# Fitting a nanobody to a mixed polar and nonpolar site on prolyl aminopeptidase

This site on an Actinomycetes prolyl aminopeptidase poses a problem of mixed chemistry. Nonpolar side chains from its strands and a helix lie beside acidic residues and loop backbone, so a binder has to cover a greasy surface while accommodating polar groups that water would otherwise satisfy.

The target, possibly a single domain of the enzyme: MQTDSGWVDVPHARIYWEATGNPDGFPVLYLHGGPGSSLGQGGYRKRHDPRRFLTVGLDQRGCGRSTPAAYEDLDHLHDNTTQTLVQDIEAVRKHLGIEQCIVTGAS

The starting nanobody: EVQLVESGGGLVQAGGSLRLFCAASGFTVSDYHMAWLRQAPGKRREWVALIRRSGFTTYADSVKDRFTISRDNAKNTVSLQMNSLKPEDTAIYFCARRKFVTPDLWGQGTQVTVSS

Co-folded model of the target and the binder:
Amino acid sequence: MQTDSGWVDVPHARIYWEATGNPDGFPVLYLHGGPGSSLGQGGYRKRHDPRRFLTVGLDQRGCGRSTPAAYEDLDHLHDNTTQTLVQDIEAVRKHLGIEQCIVTGAS
Amino acid sequence: EVQLVESGGGLVQAGGSLRLFCAASGFTVSDYHMAWLRQAPGKRREWVALIRRSGFTTYADSVKDRFTISRDNAKNTVSLQMNSLKPEDTAIYFCARRKFVTPDLWGQGTQVTVSS
């Protein structure tokens, strides 16, 4: 089982991603919970069999290892958060060469 | 000894086409996900196209429907057909082998310059 991580550039931010499991497995993208959260210690990876899935996590804008932190972004904390999140997910998905994926969240 | 060598770059007028080639030695291209990336002056290297071991292809939004990645297993090459070229496509283009989801082997790059 392999792991990798990096960043993808999007308007006004760099979004941290990490991937584990099978590069040919079914892609699953995990979204951590709301503001102030992050991918943490990677417990979300246990949800899916690494032999069958490619499990990807990202730190949402202003969170975790994504930059800038929420308190550093003067004018980009505005109400368009859902649309921006979708765009960031799309940027990560395309960066990794994933055509379709299941998006999951914290329960 | 593993190596990737890109070729086919050059100067082309906007709206034109180019085909880039990537020759692999020391490994079989169909055993890996293979990719094209590009780097424009003053910008970070960005992903352009991917062909998976299965043959499935994906593209960055900026090149979708204009660029086509393909693989010739008999020649052990990967190619990128670039159509409807724009000045924004000007960059050094790199062929890469992916170990998992990030590259572990790169070519030297080939320059593509698109004039308006």
């Amino acid at each position: 089982m392999q792991t990798d991580s990096g960043w993808v550039d999007v308007p006004h931010a760099r979004i941290y991603w990490e991937a584990t499991g099978n590069p040919d497995g079914f892609p699953v993208l995990y979204l951590h919970g709301g503001p102030g959260s992050s991918l943490g210690q990677g417990g979300y990876r246990k949800r899916h069999d690494p032999r069958r899935f490619l499990t990807v996590g990202l730190d949402q804008r202003g969170c975790g290892r994504s930059t800038p932190a929420a308190y550093e972004d003067l004018d980009h904390l505005h109400d368009n958060t859902t649309q921006t999140l979708v765009q960031d997910i799309e940027a990560v998905r395309k960066h990794l060469g994933i055509e379709q994926c299941i998006v999951t969240g914290a329960s | 000894e593993v190596q990737l060598v890109e070729s086919g770059g050059g100067l082309v007028q906007a709206g034109g086409s180019l085909r880039l080639f990537c020759a692999a030695s020391g490994f079989t291209v169909s055993d890996y996900h293979m990719a094209w990336l590009r780097q424009a002056p003053g910008k970070r290297r960005e992903w352009v196209a991917l062909i998976r071991r299965s043959g499935f292809t994906t593209y960055a939004d900026s090149v979708k429907d204009r660029f086509t990645i393909s693989r010739d297993n008999a020649k052990n090459t990967v190619s990128l057909q670039m159509n409807s070229l724009k000045p924004e496509d000007t960059a050094i283009y790199f062929c890469a082998r992916r170990k998992f989801v990030t590259p572990d082997l790169w070519g030297q790059g080939t320059q593509v310059t698109v004039s308006s």

Numbering is sequential along each chain and follows no antibody scheme. Nothing here is measured: structures and binding effects are all computational predictions.

At the start, the binder's CDR3 lays F100, V101 and T102 across the target's strands. Binder H33, R52 and R53 meet the target loop carrying P23 and D24, while binder W47, L50 and T58 gather around target G97.

## Step 1: R53Y, F100L, V101E and T102I

Combining R53Y in CDR2 with F100L, V101E and T102I in CDR3 gives a large predicted loss. No reliable pose emerges, so the explanation is inference. The mutations remove the charge paired with target D24, shrink an extensively packed ring, put a carboxylate near target D4 and delete a hydroxyl that can bond to it. The starting sequence remains the working design.

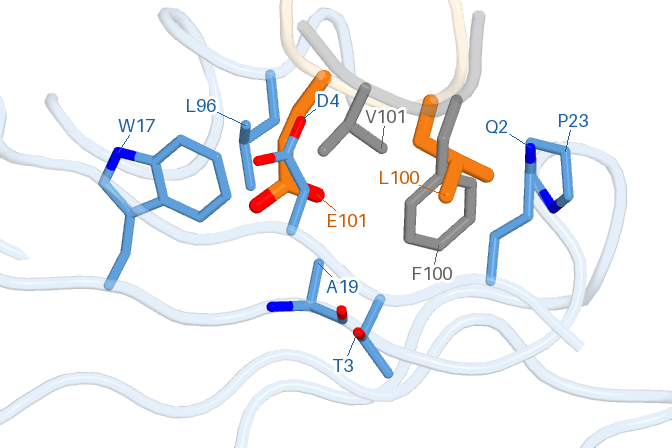
F100L and V101E overlaid on the earlier pose near target D4, W17 and P23, with old side chains gray, new ones orange and target residues blue. These views use one predicted model apiece and draw its polar contacts as dashes; the discussion ignores those that don't recur across predictions.

## Step 2: H33I, L50M, R52K and F100Y

H33I, L50M, R52K and F100Y bring a predicted gain, and all enter the working design. Y100 keeps most of the phenylalanine's packing and adds hydrogen bonds to the backbone of target Q2 and G21, plausibly because its hydroxyl suits the patch's polar rim.

K52 bonds to the backbone of target D24 and G25, where arginine reached P23. In CDR1, I33 trades a hydrogen bond to target D24 for packing against P23 and D24, while M50 still rests on target G97. Framework R44 loses its salt bridge to target D9, but also its closeness to the like-charged R14. No single mutation can take the credit.

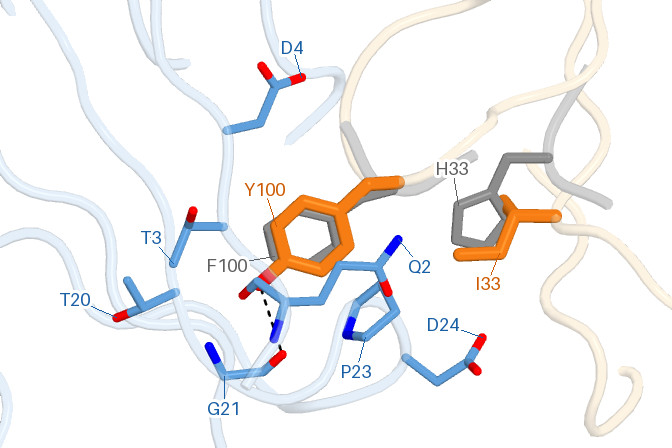
F100Y and H33I beside target Q2, G21, P23 and D24.

## Step 3: K52I and R53N

With K52I and R53N in CDR2, the predicted loss is large. The binder can no longer be placed with confidence. Both original residues are positive and engage target D24, R53 through a salt bridge, so neutralizing them probably loosens the hold on this acidic loop.

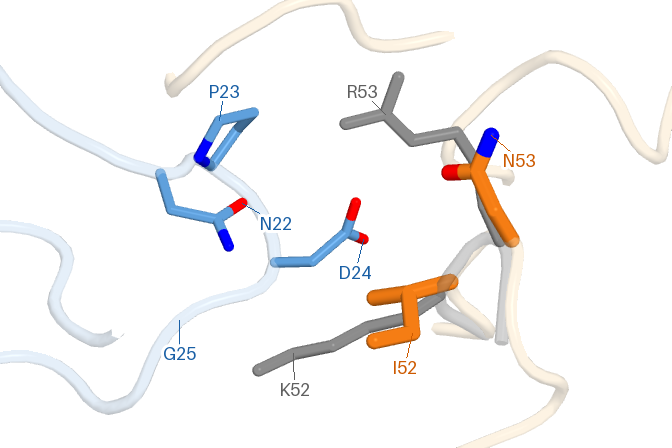
K52I and R53N superimposed on the earlier pose, near target P23, D24 and G25.

## Step 4: I33V and V101P

I33V with V101P also produces a large predicted loss, leaving no dependable pose. In the working design, V101 nestles against target W17, A19, L54 and L96. Proline restricts the backbone and may distort this part of CDR3, while valine shortens the binder's reach from position 33.

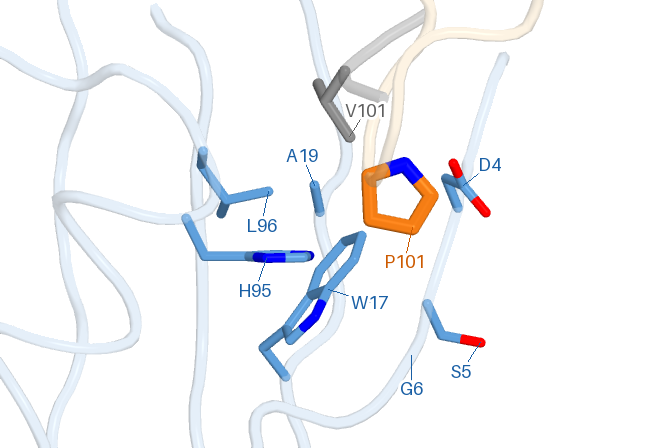
V101P laid onto the earlier pose, facing target W17, A19 and L96.

## Step 5: I33V and Y59F

Pairing I33V with Y59F yields a predicted loss. V33 leaves target P23 and only grazes D24. In CDR2, position 59 loses its hydrogen bond to target E99, though that bond used the binder's backbone, so the missing hydroxyl is no direct explanation. Since a pose survives with V33 here, proline looks the likelier cause of the previous collapse.

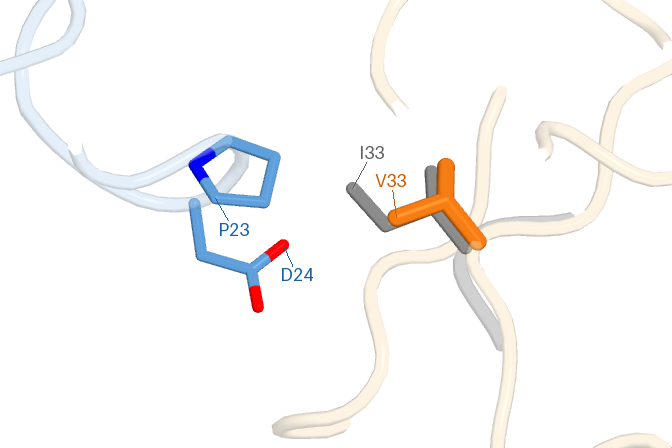
I33V next to target P23 and D24.

## Step 6: T58N and T102H

A predicted loss follows T58N and T102H. The contacts do little to explain it: N58 still lies against target E99, and H102 keeps threonine's hydrogen bond to target D4 and its packing on W17. In the framework, W47 parts from target E99 while D61 gains a salt bridge to target R93.

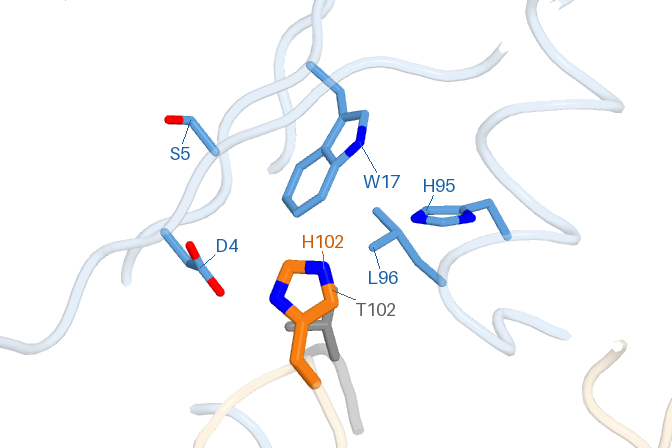
T102H beside target D4 and W17.

## Step 7: I33P and K52L

I33P and K52L cause a large predicted loss, and the binding geometry becomes uncertain. Leucine's side chain cannot hydrogen bond to the backbone of target D24 and G25 as lysine's can. Proline may also reshape CDR1 where isoleucine meets target P23.

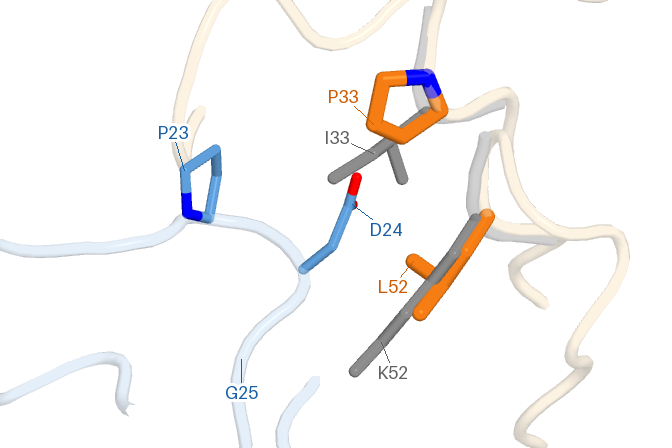
K52L and I33P at target P23, D24 and G25.

## Step 8: I33K and T58N

For I33K with T58N, the result is a predicted loss, without a trustworthy pose. Lysine might seem a natural partner for target D24, but binder K52 and R53 already surround it. Another positive charge may crowd them while sacrificing isoleucine's packing, though T58N could also contribute.

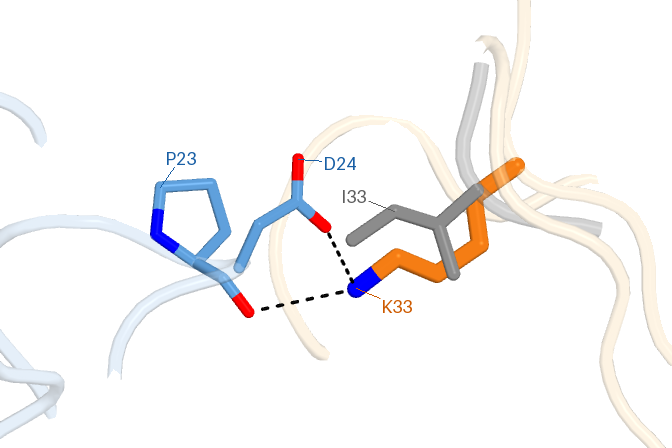
I33K near target P23 and D24.

## Step 9: R53K and V101A

R53K and V101A lead to a predicted loss. K53 keeps its backbone hydrogen bond to target D24 but lacks the salt bridge, suggesting that arginine's reach and shape matter alongside its charge. A101 still meets target D4 and W17 but falls short of A19, L54 and L96. Binder Y59 and K64 also lose their polar links to target E99.

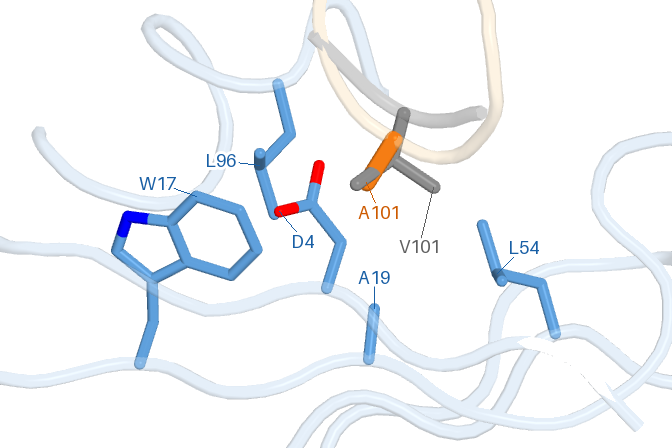
V101A among target W17, A19, L54 and L96.

## Step 10: I33N, T58H, Y59R and V101I

Together, I33N, T58H, Y59R and V101I give a predicted loss. N33 swaps packing for a hydrogen bond to target D24, and I101 still covers the nonpolar patch. However, H58 and R59 only brush target E99, binder K64 loses its salt bridge there, and K52 and R53 shed hydrogen bonds to the target's D24 loop. The cost may lie in these polar contacts.

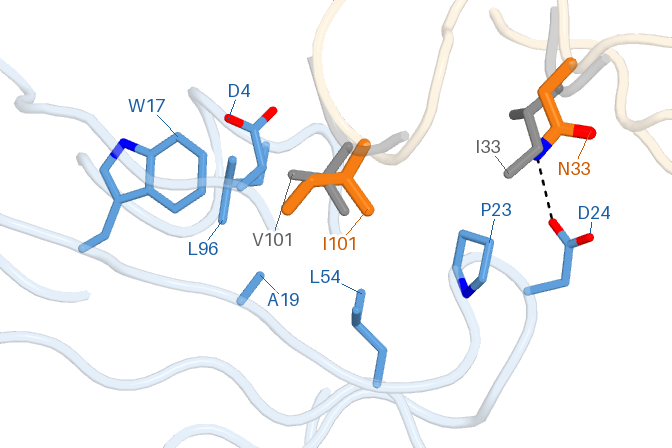
V101I and I33N with target W17, P23, D24 and L96.

## Step 11: R53Y and Y100P

R53Y plus Y100P comes out as a large predicted loss, with no convincing placement. Tyrosine cannot replace arginine's salt bridge to target D24, and proline lacks the aromatic side chain bridging target Q2 and P23. Both regions probably weaken at once.

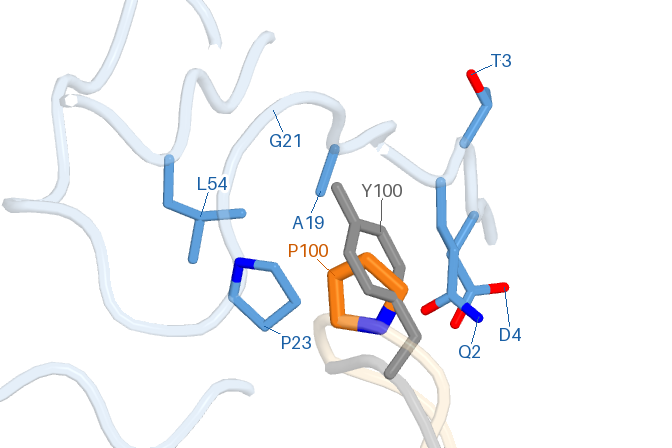
Y100P near target Q2, G21 and P23.

## Step 12: I33H, K52W, R98S and Y100P

The set I33H, K52W, R98S and Y100P incurs a large predicted loss, and its pose is unresolved. Histidine restores the starting residue, and binder R98 was only skimming the target. Suspicion therefore falls on losing the tyrosine and placing bulky, neutral tryptophan beside target D24.

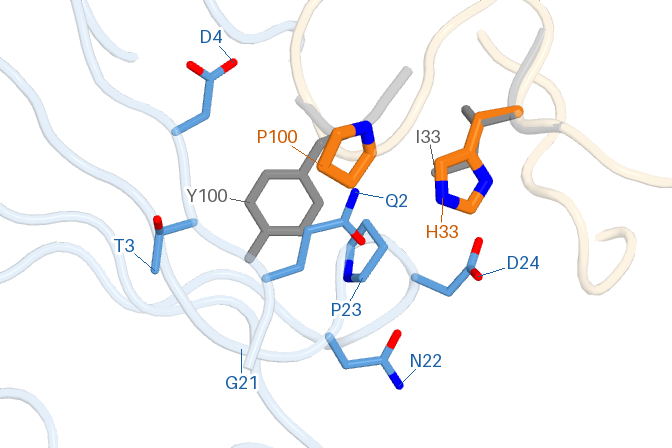
Y100P and I33H overlaid on the earlier pose, near target Q2, P23 and D24.

## Step 13: M50L, K52S, R53N and R98L

M50L, K52S, R53N and R98L likewise bring a large predicted loss. No credible complex is available to inspect. As in step 3, the positive side chains facing target D24 are both gone, which offers a likelier explanation than restoring the binder's original L50.

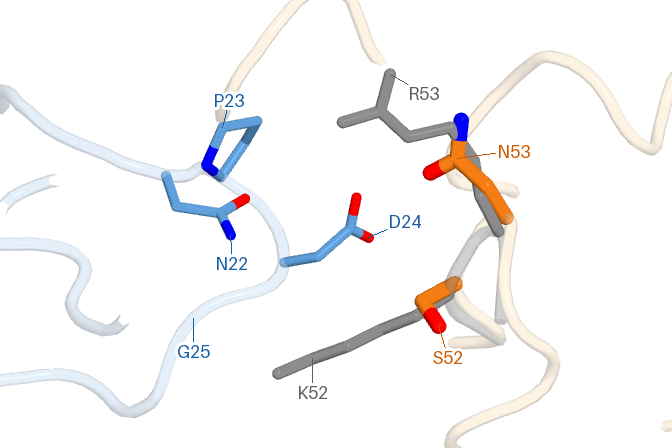
K52S and R53N mapped onto the earlier pose, beside target N22 through G25.

## Step 14: T58S, Y100L, V101T and T102A

With T58S, Y100L, V101T and T102A, there is a predicted loss. S58 stays against target E99, but L100 cannot reproduce tyrosine's bonds to target Q2 and G21. T101 takes over hydrogen bonding to target D4 from position 102, yet leaves target W17, A19 and L54. The new polar contact apparently fails to repay what CDR3 gives up.

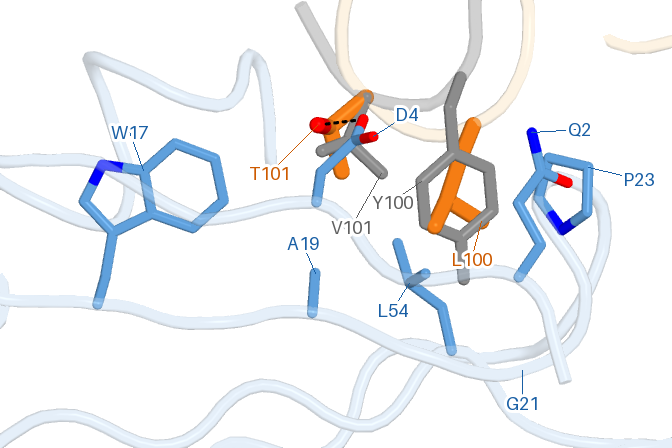
Y100L and V101T near target Q2, D4, W17 and L54.

## Step 15: S54T and F56L

S54T and F56L in CDR2 deliver a predicted gain and join the working design. Serine had no lasting contact, whereas T54 packs against target D24, perhaps helped by its extra methyl group. Neither residue at position 56 steadily touches the target. Binder D61 also gains a salt bridge to target R93, and I33 slips off target D24, so the source of the gain is uncertain.

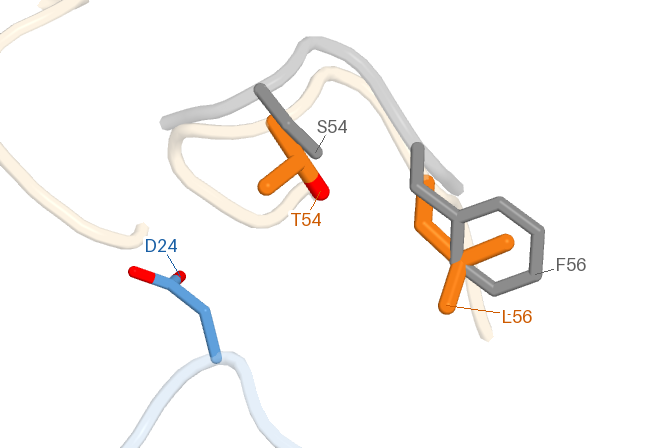
S54T and F56L with target D24.

## Step 16: R53S and Y100D

On this updated design, R53S and Y100D give a large predicted loss and no reliable pose. Serine removes the salt bridge to target D24, while aspartate replaces a well-packed ring with a negative charge near target D4. Lost packing and repulsion are both plausible.

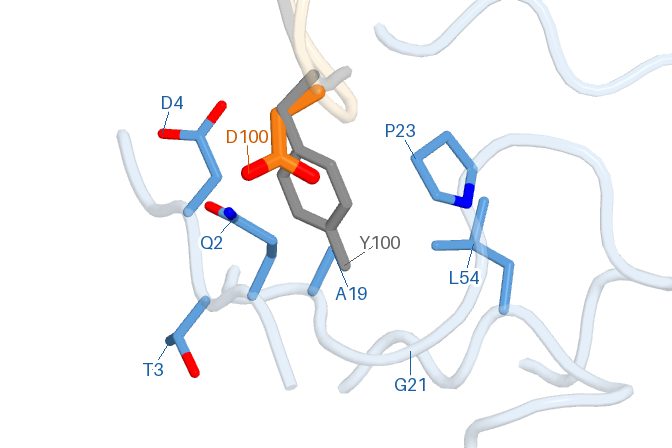
Y100D facing target D4, A19 and P23.

## Step 17: Y100T and V101A

Shrinking CDR3's side chains through Y100T and V101A causes a large predicted loss. T100 hydrogen bonds to target Q2 and the T3 backbone but no longer reaches T20, G21 or P23, and A101 retains only target W17. Hydrogen bonding seems a poor substitute for covering this surface.

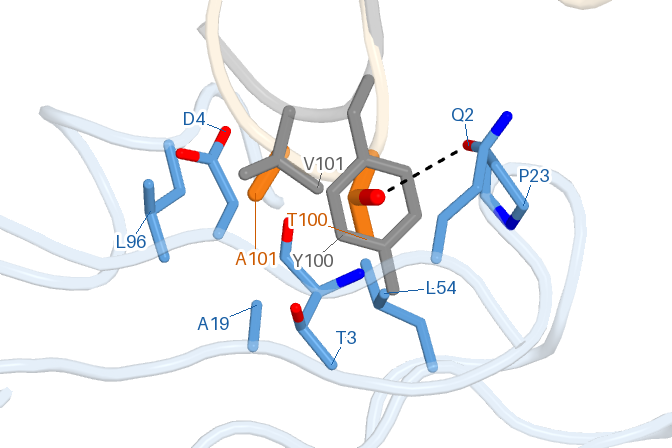
Y100T and V101A near target Q2, T3, A19 and L96.

## Step 18: R98H and K99S

R98H and K99S in CDR3 produce a predicted gain, and both are carried forward. H98 gives up arginine's hydrogen bond to the backbone of target L96, while S99, like lysine, hardly reaches target Q2. Binder K52 gains a bond to the backbone of target P23, but the contacts offer no clear explanation, and the benefit may be indirect.

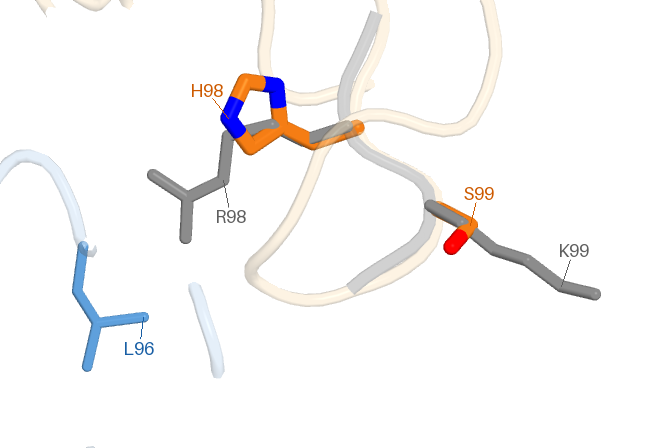
K99S and R98H with target L96.

## Step 19: T54N and Y100S

T54N with Y100S results in a predicted loss. N54 makes only glancing contact with target D24, where threonine packed. S100 loses the bonds to target Q2 and G21 and scarcely meets D4 and P23, again suggesting that a small side chain cannot span this patch.

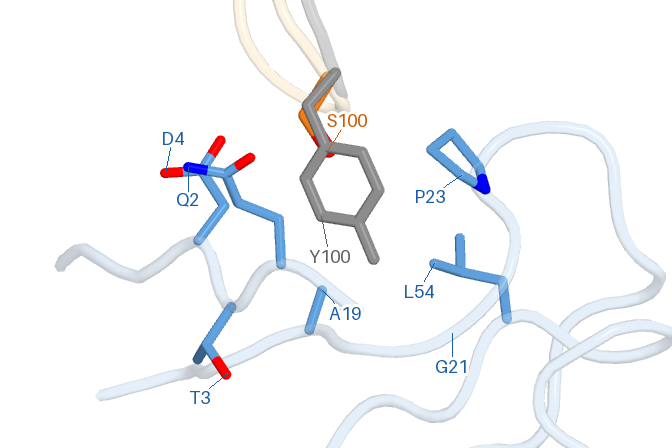
Y100S near target Q2, D4, G21 and P23.

## What the target asks of a binder

The best design is that of step 18, carrying H33I, L50M, R52K, S54T, F56L, R98H, K99S and F100Y. It shows a large predicted gain over the start, with moderate confidence in the modelled interface.

Its sequence: EVQLVESGGGLVQAGGSLRLFCAASGFTVSDYIMAWLRQAPGKRREWVAMIKRTGLTTYADSVKDRFTISRDNAKNTVSLQMNSLKPEDTAIYFCARHSYVTPDLWGQGTQVTVSS

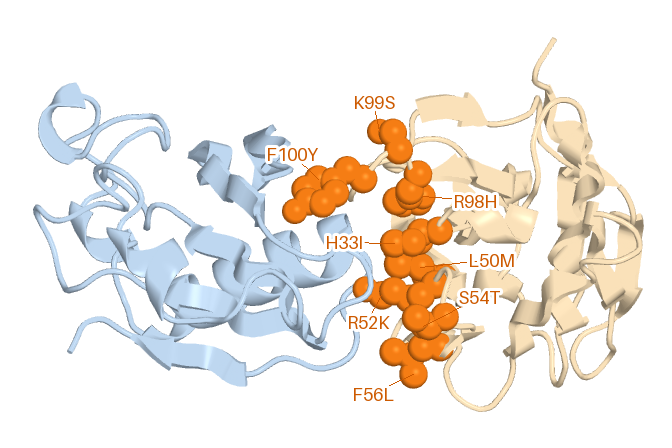
The final complex, with the target pale blue, the binder pale orange and side chains that differ from the start as orange spheres.

Because mutations always come in groups, preferences at single positions remain inferences. On the strands, the predictions favor an aromatic residue at binder position 100, especially tyrosine, which packs broadly and bonds to the target backbone. Beside it, they favor nonpolar V101 against target W17, A19, L54 and L96, and T102 bonding to target D4.

Around target P23 and D24, the favored binder residues are positive K52 and R53, flanked by packing from I33 and T54. Binder W47, T58, Y59 and K64 hold the edge around target E99, and D61 pairs with target R93. Binder positions 56, 98 and 99 make little contact and appear to need neither bulk nor charge.

The predictions argue against neutralizing binder positions 52 and 53, putting proline or acidic residues at 100 or 101, shrinking either of those side chains, or disturbing the contacts with target E99.